Replacements in a minibinder against a Pyxidicoccus hemerythrin domain protein

The binder covered the extended N-terminal segment of the target, a hemerythrin domain-containing protein from Pyxidicoccus, and an adjoining helical face where arginines lay among hydrophobic side chains. Every structure and every change in binding described here was computed, not measured.

Target sequence: MLVPLRLATAASPTAPETPFDMLRDCHGRIRTFLAMGQRLAEADGARDEEVADAARRLVRYFTLGLDKHVADEDLSLAPRLRALPLPPEAREALEAMQAQHRVIDTRVERLVARWRQLEAPAASRPTPLSALREPTETLTQLMETHLQLEERVLFPLASRMLAPQEQQALRAELRARRGMQP

Starting binder, 93 residues: MTNEERAKKYRKIIKKLFKKYDPEGKFELVEVNVENIDFLKTLKFWVKDEDGEYIAAQLEDIDDDDELISSIVIMVIFILLSGVDVDDYQALF

Here is the predicted structure of the unmutated complex.
């Protein structure tokens, strides 16, 4: 089934949502849509409408949704971390994060171009679904390495080193980027 | 239709599906929420079992396709009833 779904997560915390809870939720969404992309690449024999619908959803998420999350990290999180007295390892992780965003953006752009072609009727499609397998797996591996750097190194660092008022300001910026109220 | 109206509609649908496919009441439907997250209309529903309360599923980017949503929920109910680690089933989605 070609749908973006997350199954049963650990019990949700009763504490107020932190900005890092929001960022981890964004990461779950990235993984969900990449999993749908992997299934699309393996969906030989799926109905043309199901393929086109999945492709449209992938294009929408990776052109509209992902950019907001990258902006969360590059425009809201990273400047706050740079203002801290970071050890060399943490500065290197921050630089790696932003460099990885650029590499991932290039790979996403290529996949989006392929997914757009699948929105057309099957007779108009220039390549089979199986041609998506390798580029989808490459992006998935790059993304997982990148998300692990953030989840294991940068988010815990930021949670420890940013003052509560800075974390509240960060959360507010993330919500504002999406048109949400504080 | 507003997202609040969607949540009420889907709560009714999901409650009926739990009554049909979990007749012994192993899982109690606690809450259904619909909200826009990153412009994606997102449906979440929570269940409670012996171990506590948690999100049973989060459906990203839903349409108002009640038949598709129902079939997804039925699959989730079967996965929950199986008692198998849900991480093993995530690859199906």
């Amino acid at each position: 089934m070609l749908v973006p779904l997350r199954l049963a997560t650990a019990a949700s915390p009763t504490a107020p949502e932190t900005p890092f809870d929001m960022l981890r939720d964004c990461h779950g969404r990235i993984r969900t849509f990449l999993a749908m992309g992997q299934r699309l690449a393996e969906a030989d024999g799926a109905r043309d409408e199901e393929v086109a619908d999945a492709a449209r959803r992938l294009v929408r998420y990776f052109t509209l949704g992902l950019d907001k999350h990258v902006a969360d990290e590059d425009l809201s999180l990273a400047p706050r971390l740079r203002a801290l007295p970071l050890p060399p390892e943490a500065r290197e992780a921050l630089e790696a994060m932003q460099a990885q965003h650029r590499v991932i953006d290039t790979r996403v752009e290529r996949l989006v171009a392929r997914w757009r072609q699948l929105e057309a009727p099957a007779a108009s499609r220039p390549t089979p679904l199986s041609a998506l397998r390798e580029p989808t797996e490459t992006l998935t591996q790059l993304m997982e390495t990148h998300l692990q750097l953030e989840e294991r190194v940068l988010f815990p660092l930021a949670s420890r080193m940013l003052a509560p008022q800075e974390q509240q300001a960060l959360r507010a910026e993330l919500r504002a980027r999406r048109g949400m109220q504080p | 239709m507003t997202n609040e109206e969607r949540a009420k509609k889907y709560r009714k649908i999901i409650k009926k599906l739990f009554k049909k496919y979990d007749p012994e009441g192993k899982f109690e439907l606690v809450e259904v929420n619909v909200e826009n997250i990153d412009f994606l209309k997102t449906l979440k529903f929570w269940v409670k079992d012996e171990d506590g309360e948690y999100i049973a599923a989060q459906l990203e980017d839903i349409d108002d396709d009640d038949e598709l949503i129902s079939s997804i929920v039925i699959m989730v109910i079967f996965i929950l009833l199986s008692g198998v680690d849900v991480d093993d089933y995530q690859a199906l989605f």

The binder's third strand paired with the N-terminal segment, while nearby loops reached the helices. Each mutant was compared with the baseline, the best design up to that point. Replacements always refer to the binder, and target residues are identified as such.

1. Predicted binding for the F39D, L59I, Q90Y mutant was weaker than for the baseline. The binder's loop residue F39 had rested on target R60, L64 and G65, and strand residues L59 and Q90 had both touched target L5. The mutant could not be placed reliably, so the cause remained open.

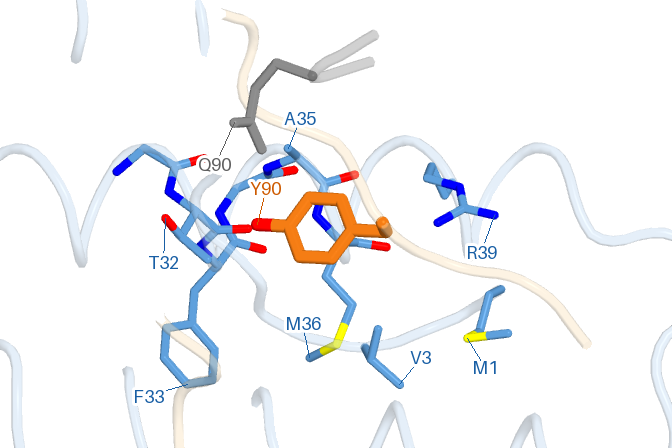
Q90Y overlaid on the earlier pose near target R31, M36 and R39, with the old side chain gray, the new one orange and target residues blue. Only one of the repeated predictions is pictured each time, with dashes for its possible hydrogen bonds; the discussion ignores those that don't recur across predictions.

2. With L59Y, D61Q and V86W included, the binder was expected to fall far short of the baseline. No dependable pose emerged. Glutamine removed the charge with which binder loop residue D61 had paired with target R57 and R60, and the two aromatics may have crowded sites beside target L5 and A8.

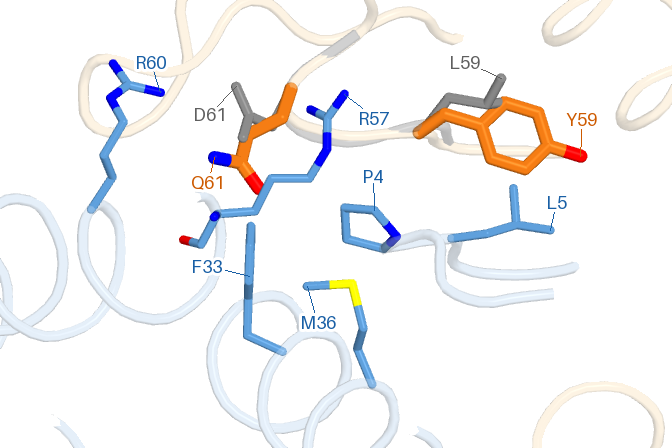
D61Q and L59Y overlaid on the earlier pose near target L5, R57 and R60.

3. The model suggested that Y54H, A56P and L92F together left recognition about unchanged. In the binder's third strand, P56 lost the backbone hydrogen bond to target A8, as suits a residue with no amide hydrogen, but H54 gained bonds to target A10 and A11. Binder F92 settled against target M36 and its neighbours, perhaps also compensating.

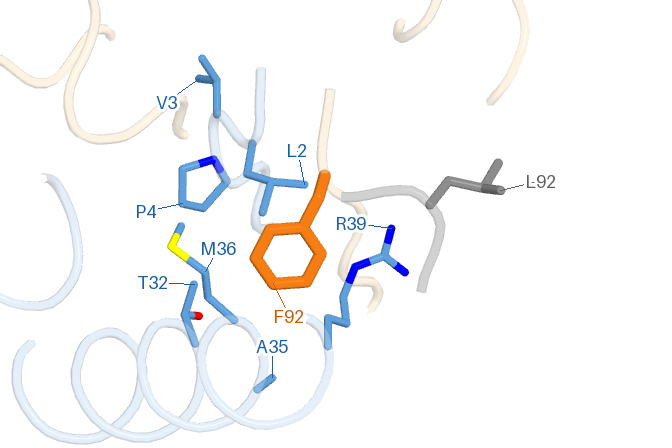
L92F near target T32, M36 and R39, with the old binder overlaid on the new pose.

4. With A56F, D63E and L92F in place, the binder appeared in the model to match the baseline. The pose moved, and the longer loop residue E63 formed salt bridges with target R56 and R60 as well as R57. However, it stayed near the like-charged target D53, and binder D38 traded two arginine partners for target K68.

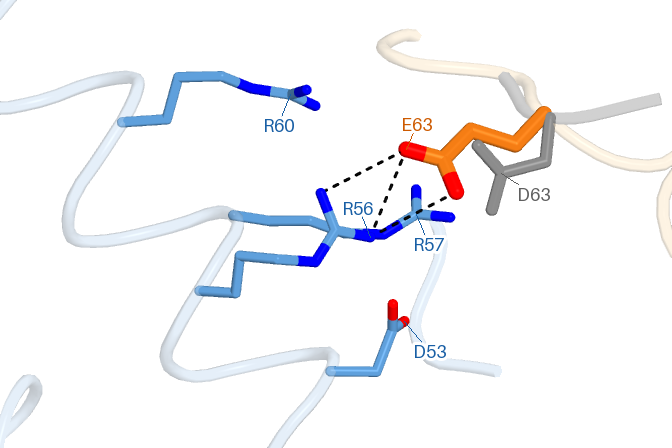
D63E among target D53, R56, R57 and R60.

5. After E53K, D88K and Q90R, the binder was predicted to hold the target more tightly than the baseline did. In a shifted pose, fourth-strand R90 gave up glutamine's hydrogen bonds to the backbone of target L5 and L7 and paired with target E144, though it also approached target R31. Neither new lysine made lasting contact, and no single replacement could be credited. This mutant became the baseline.

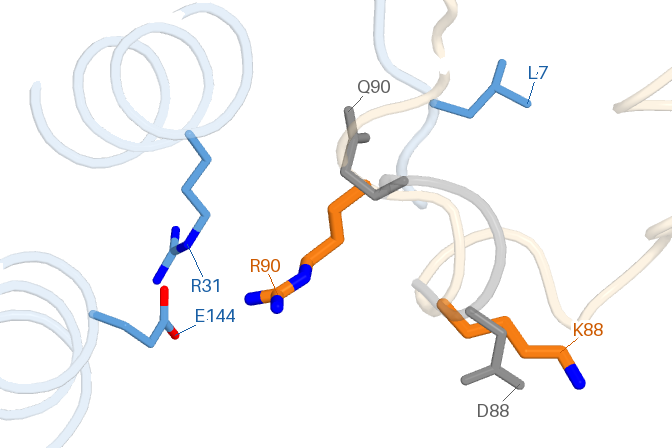
Q90R and D88K near target L7, R31 and E144, with the old binder overlaid on the new pose.

6. Computed binding strength for the E31Y, W46R mutant was far below the baseline's. Both original residues, on the binder's first and second strands, had leaned on target P13, and the mutant had no reliable pose. Arginine may have been a poor substitute for a nonpolar surface against the proline ring.

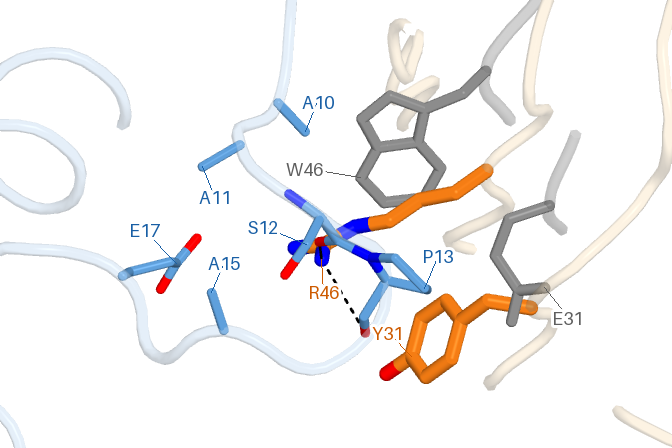
W46R and E31Y near target A11, S12 and P13.

7. As long as it carried E60K and F93L, the binder was expected to underperform the baseline. Third-strand E60 had formed salt bridges with target R6 and R29 and a backbone bond with target P4. Lysine, probably repelled by the arginines, lost all three and lay against target M1, V3 and P4. The binder's terminal L93 touched target P4 instead of L2 and R39.

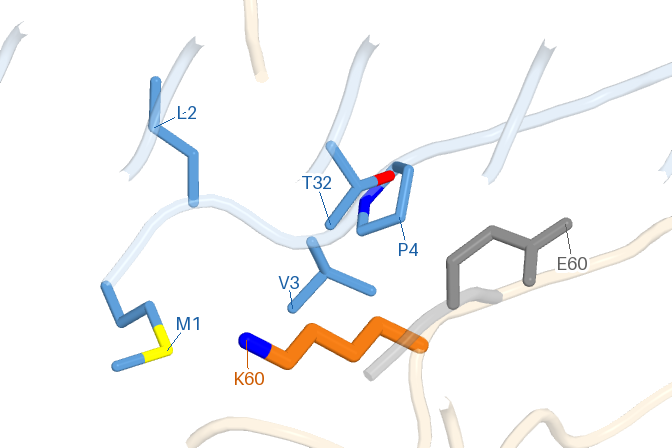
E60K near target M1, V3 and P4, with the old binder overlaid on the new pose.

8. The model indicated that W46M, D87M and Y89L made little difference to recognition. Binder M46 still covered target P13, suggesting that a nonaromatic hydrophobe could serve there. Loop residue M87 exchanged hydrogen bonds to target T9 for packing, and L89 only grazed target L7. None of the three was kept.

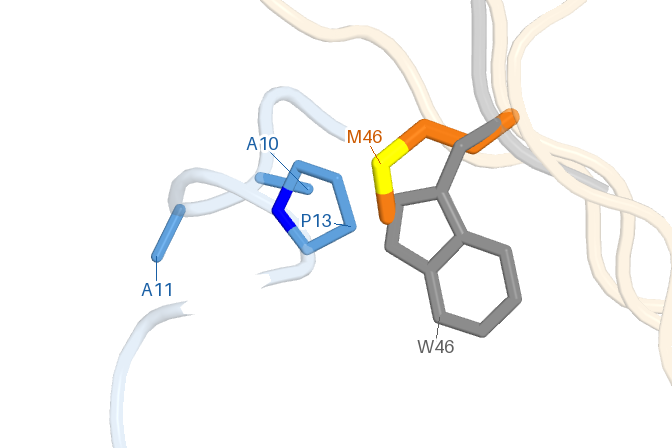
W46M beside target A10, A11 and P13.

9. With L40R and E60I in place, the binder's modelled affinity stayed level with the baseline's. The pose shifted, and second-strand residue 40 left target R29 and F33 for the like-charged target R60. Binder I60 lost the salt bridges but retained the backbone bond to target P4 and the packing on target R29 and F33, so the acid seemed dispensable in this combination.

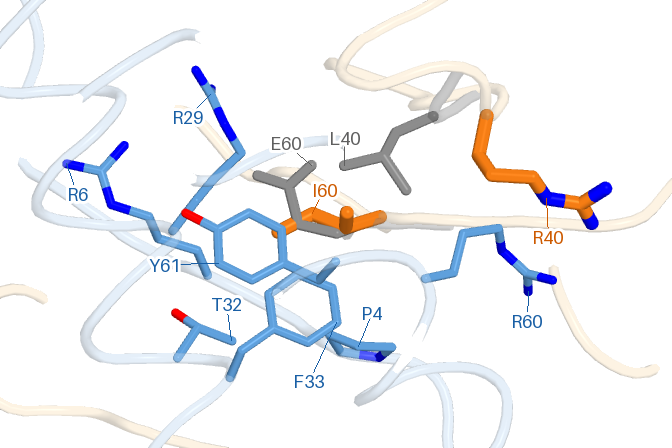
E60I and L40R near target P4, R29, F33 and R60.

10. After E31I and Q58E, the predicted grip on the target was looser than the baseline's. Binder I31 still touched target P13. Third-strand E58 lost glutamine's hydrogen bond to target D25 and formed salt bridges with target R6 and R29, while binder E60 lost those same bridges. The two acids may simply have competed for partners.

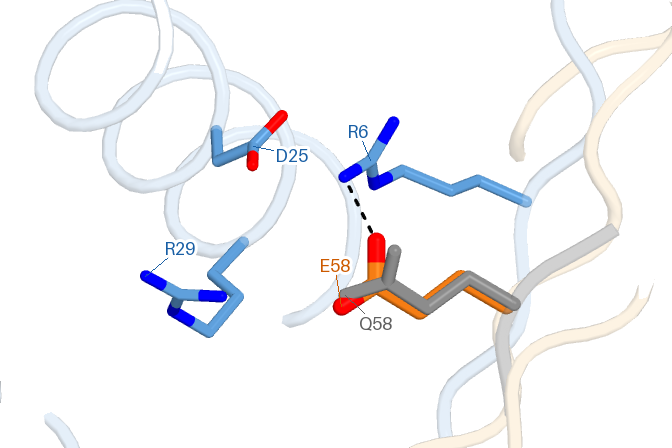
Q58E beside target R6, D25 and R29.

11. Predicted binding for the L17K, M75R mutant was far stronger than for the baseline. Neither new side chain, in the binder's first and second helices, held a steady target contact, although M75 had packed on target L5, R6 and L7. Binder L59 and V76 gained contact with target L5, and binder I72 with target V3. This repacking may have helped, but the contacts did not account for so large a gain. The mutant became the baseline.

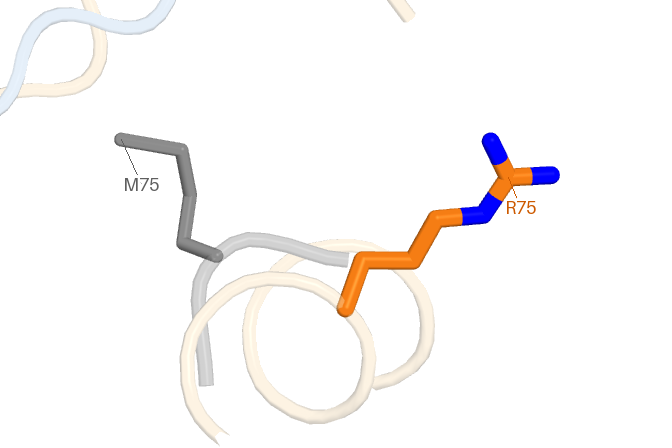
M75R, with the old binder overlaid on the new pose and no target residue near enough to draw.

12. Carrying F39G and A57V, the binder was expected to do worse than the baseline. Its F39 ring had covered target R60, Y61, L64 and G65, whereas glycine scarcely reached target R60. Third-strand V57 gained packing on target L7, which apparently did not make up for the uncovered patch.

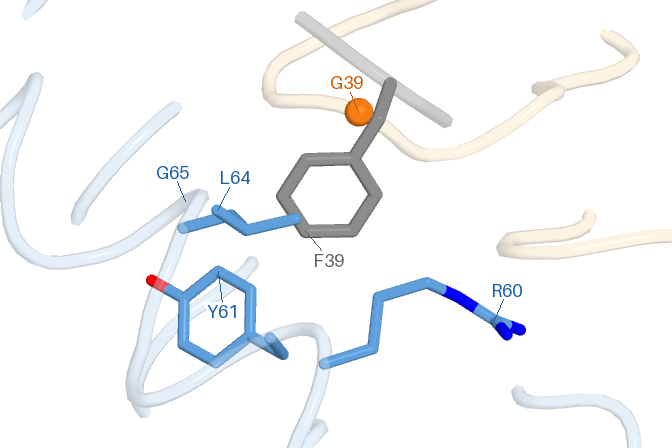
F39G facing target R60, Y61, L64 and G65.

13. The model suggested that D61Y and F93I greatly hindered recognition. Binder Y61 lost the salt bridges to target R57 and R60 and found no stable alternative, and binder F39 slipped off target L64 and G65. Binder I93 kept the backbone bond to target V3 and the packing on target L5, making position 61 the likelier cause.

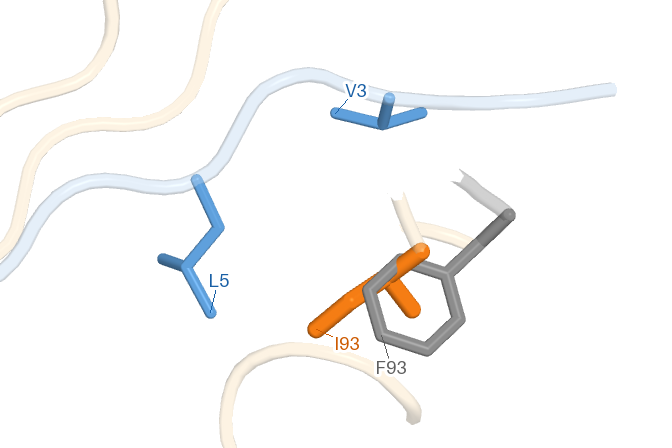
F93I beside target V3 and L5.

14. With F39M and D61E in place, the binder trailed the baseline in predicted affinity. Binder E61 preserved both salt bridges, but M39 touched only target L64. A flexible chain probably covered this helical patch less well than a flat ring, though a cost from the longer acid could not be excluded.

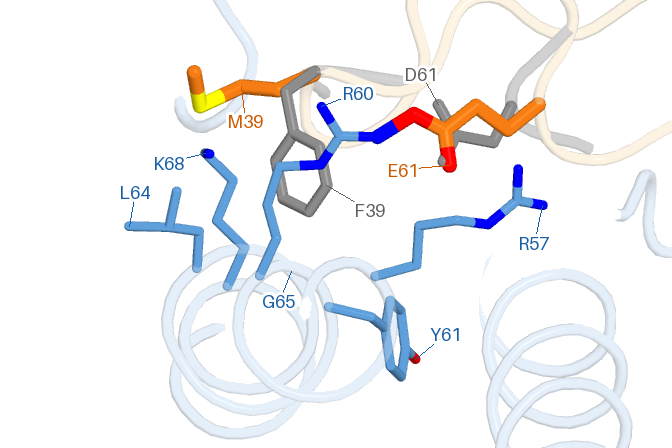
D61E and F39M near target R57, R60 and L64.

15. After D38Q and D63V, the binder was predicted to hold on about as tightly as the baseline. Its Q38 lost the salt bridge to target K68 but packed there and hydrogen-bonded to the backbone of target G65. Its V63 touched target M1, as aspartate had. Neither loop charge seemed essential.

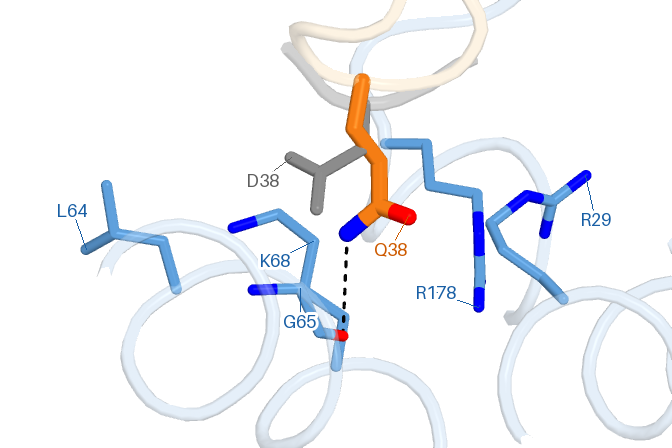
D38Q near target G65, K68 and R178.

16. Computed binding for the F39Y, L40K, Y54Q mutant fell far below the baseline's, and no trustworthy pose was found. The replacements added a hydroxyl at the helical patch, put a positive charge where leucine had met target R29 and F33, and removed a ring from target P13. Since L40R had been tolerated in mutant 9, charge alone was an uncertain explanation.

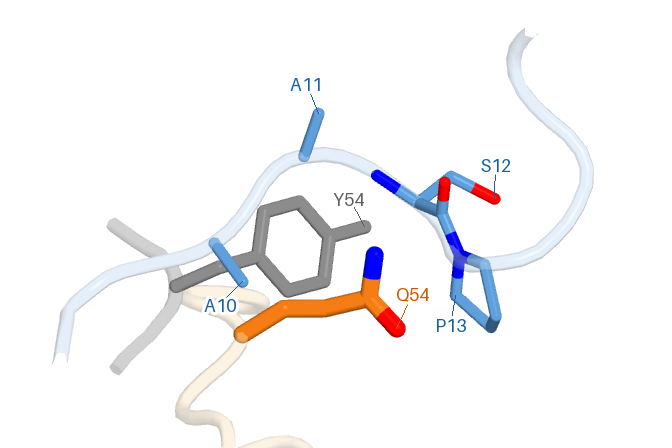
Y54Q beside target A10, A11, S12 and P13.

17. With L68I and F93W included, the binder was expected to track the baseline closely. Second-helix I68 packed on target M1, and W93 moved from target V3 and L5 to L2. The binder's fourth strand lost backbone bonds, while its D63 gained a salt bridge with target R57, possibly offsetting the loss.

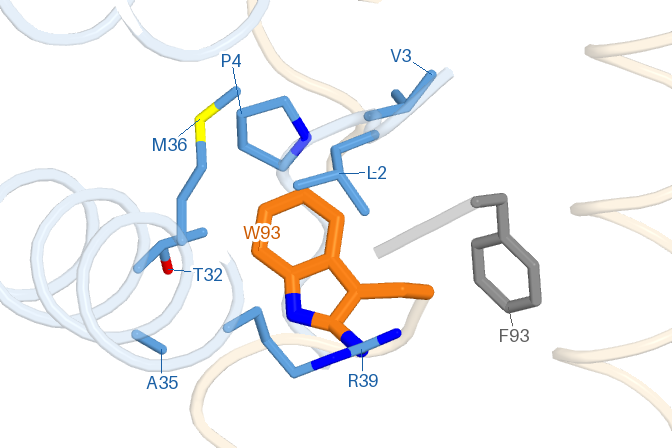
F93W near target L2, V3 and P4.

18. The model indicated that F39L and E60R severely impaired recognition. Binder L39 reached only target L64. The new arginine paired with target D25 and hydrogen-bonded to target G28 and T32, but it lost glutamate's salt bridges and sat close to the positive target R6. Both replacements plausibly contributed.

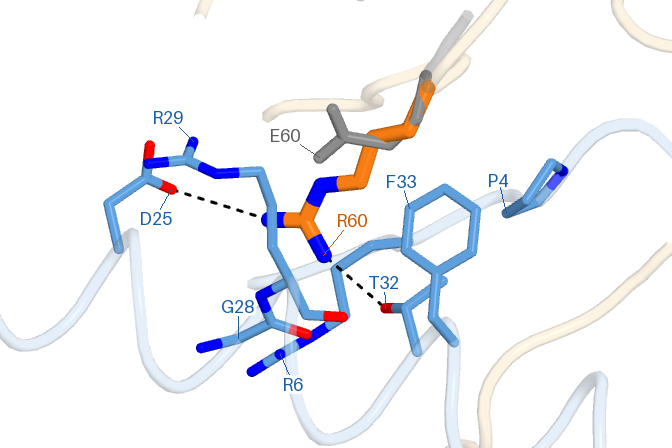
E60R among target R6, D25, R29 and T32.

The best design was mutant 11, which carried L17K, E53K, M75R, D88K and Q90R. It had a confidently modelled interface and was predicted to bind far better than the starting design.

Final binder: MTNEERAKKYRKIIKKKFKKYDPEGKFELVEVNVENIDFLKTLKFWVKDEDGKYIAAQLEDIDDDDELISSIVIRVIFILLSGVDVDKYRALF

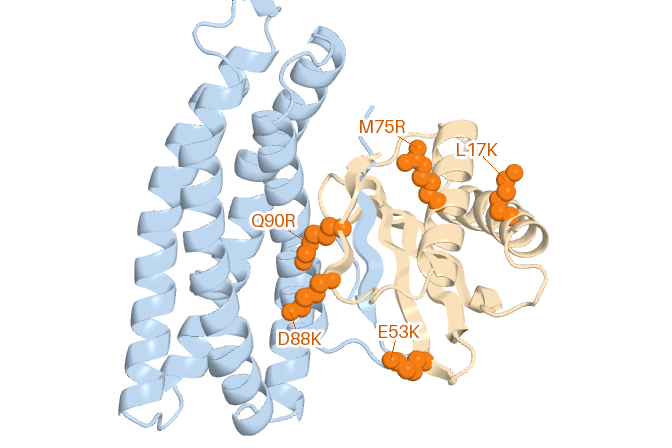
The final complex, with the target pale blue, the binder pale orange and side chains that differ from the start as orange spheres.

The predictions favored a binder that paired backbones with both edges of the target's N-terminal segment, through binder positions 54, 56, 58 and 60 on one side and 89, 91 and 93 on the other. Binder L59, I72 and V76 supplied hydrophobic packing on target V3 and L5, and tryptophan or methionine at binder position 46 suited target P13. The five retained replacements were all basic, though only R90 touched the target steadily and their separate effects were unknown.

On the helical face, the predictions favored binder F39 over target R60, Y61, L64 and G65, and binder D61 against target R57 and R60. Every mutant that altered either lost ground, always alongside other replacements. Binder position 60 accepted glutamate or, together with L40R, isoleucine, while positions 38, 63 and 92 were forgiving. The predictions argued against replacing F39 or D61, placing a positive charge at binder position 60, or adding a second acid at 58 to compete for the same arginines.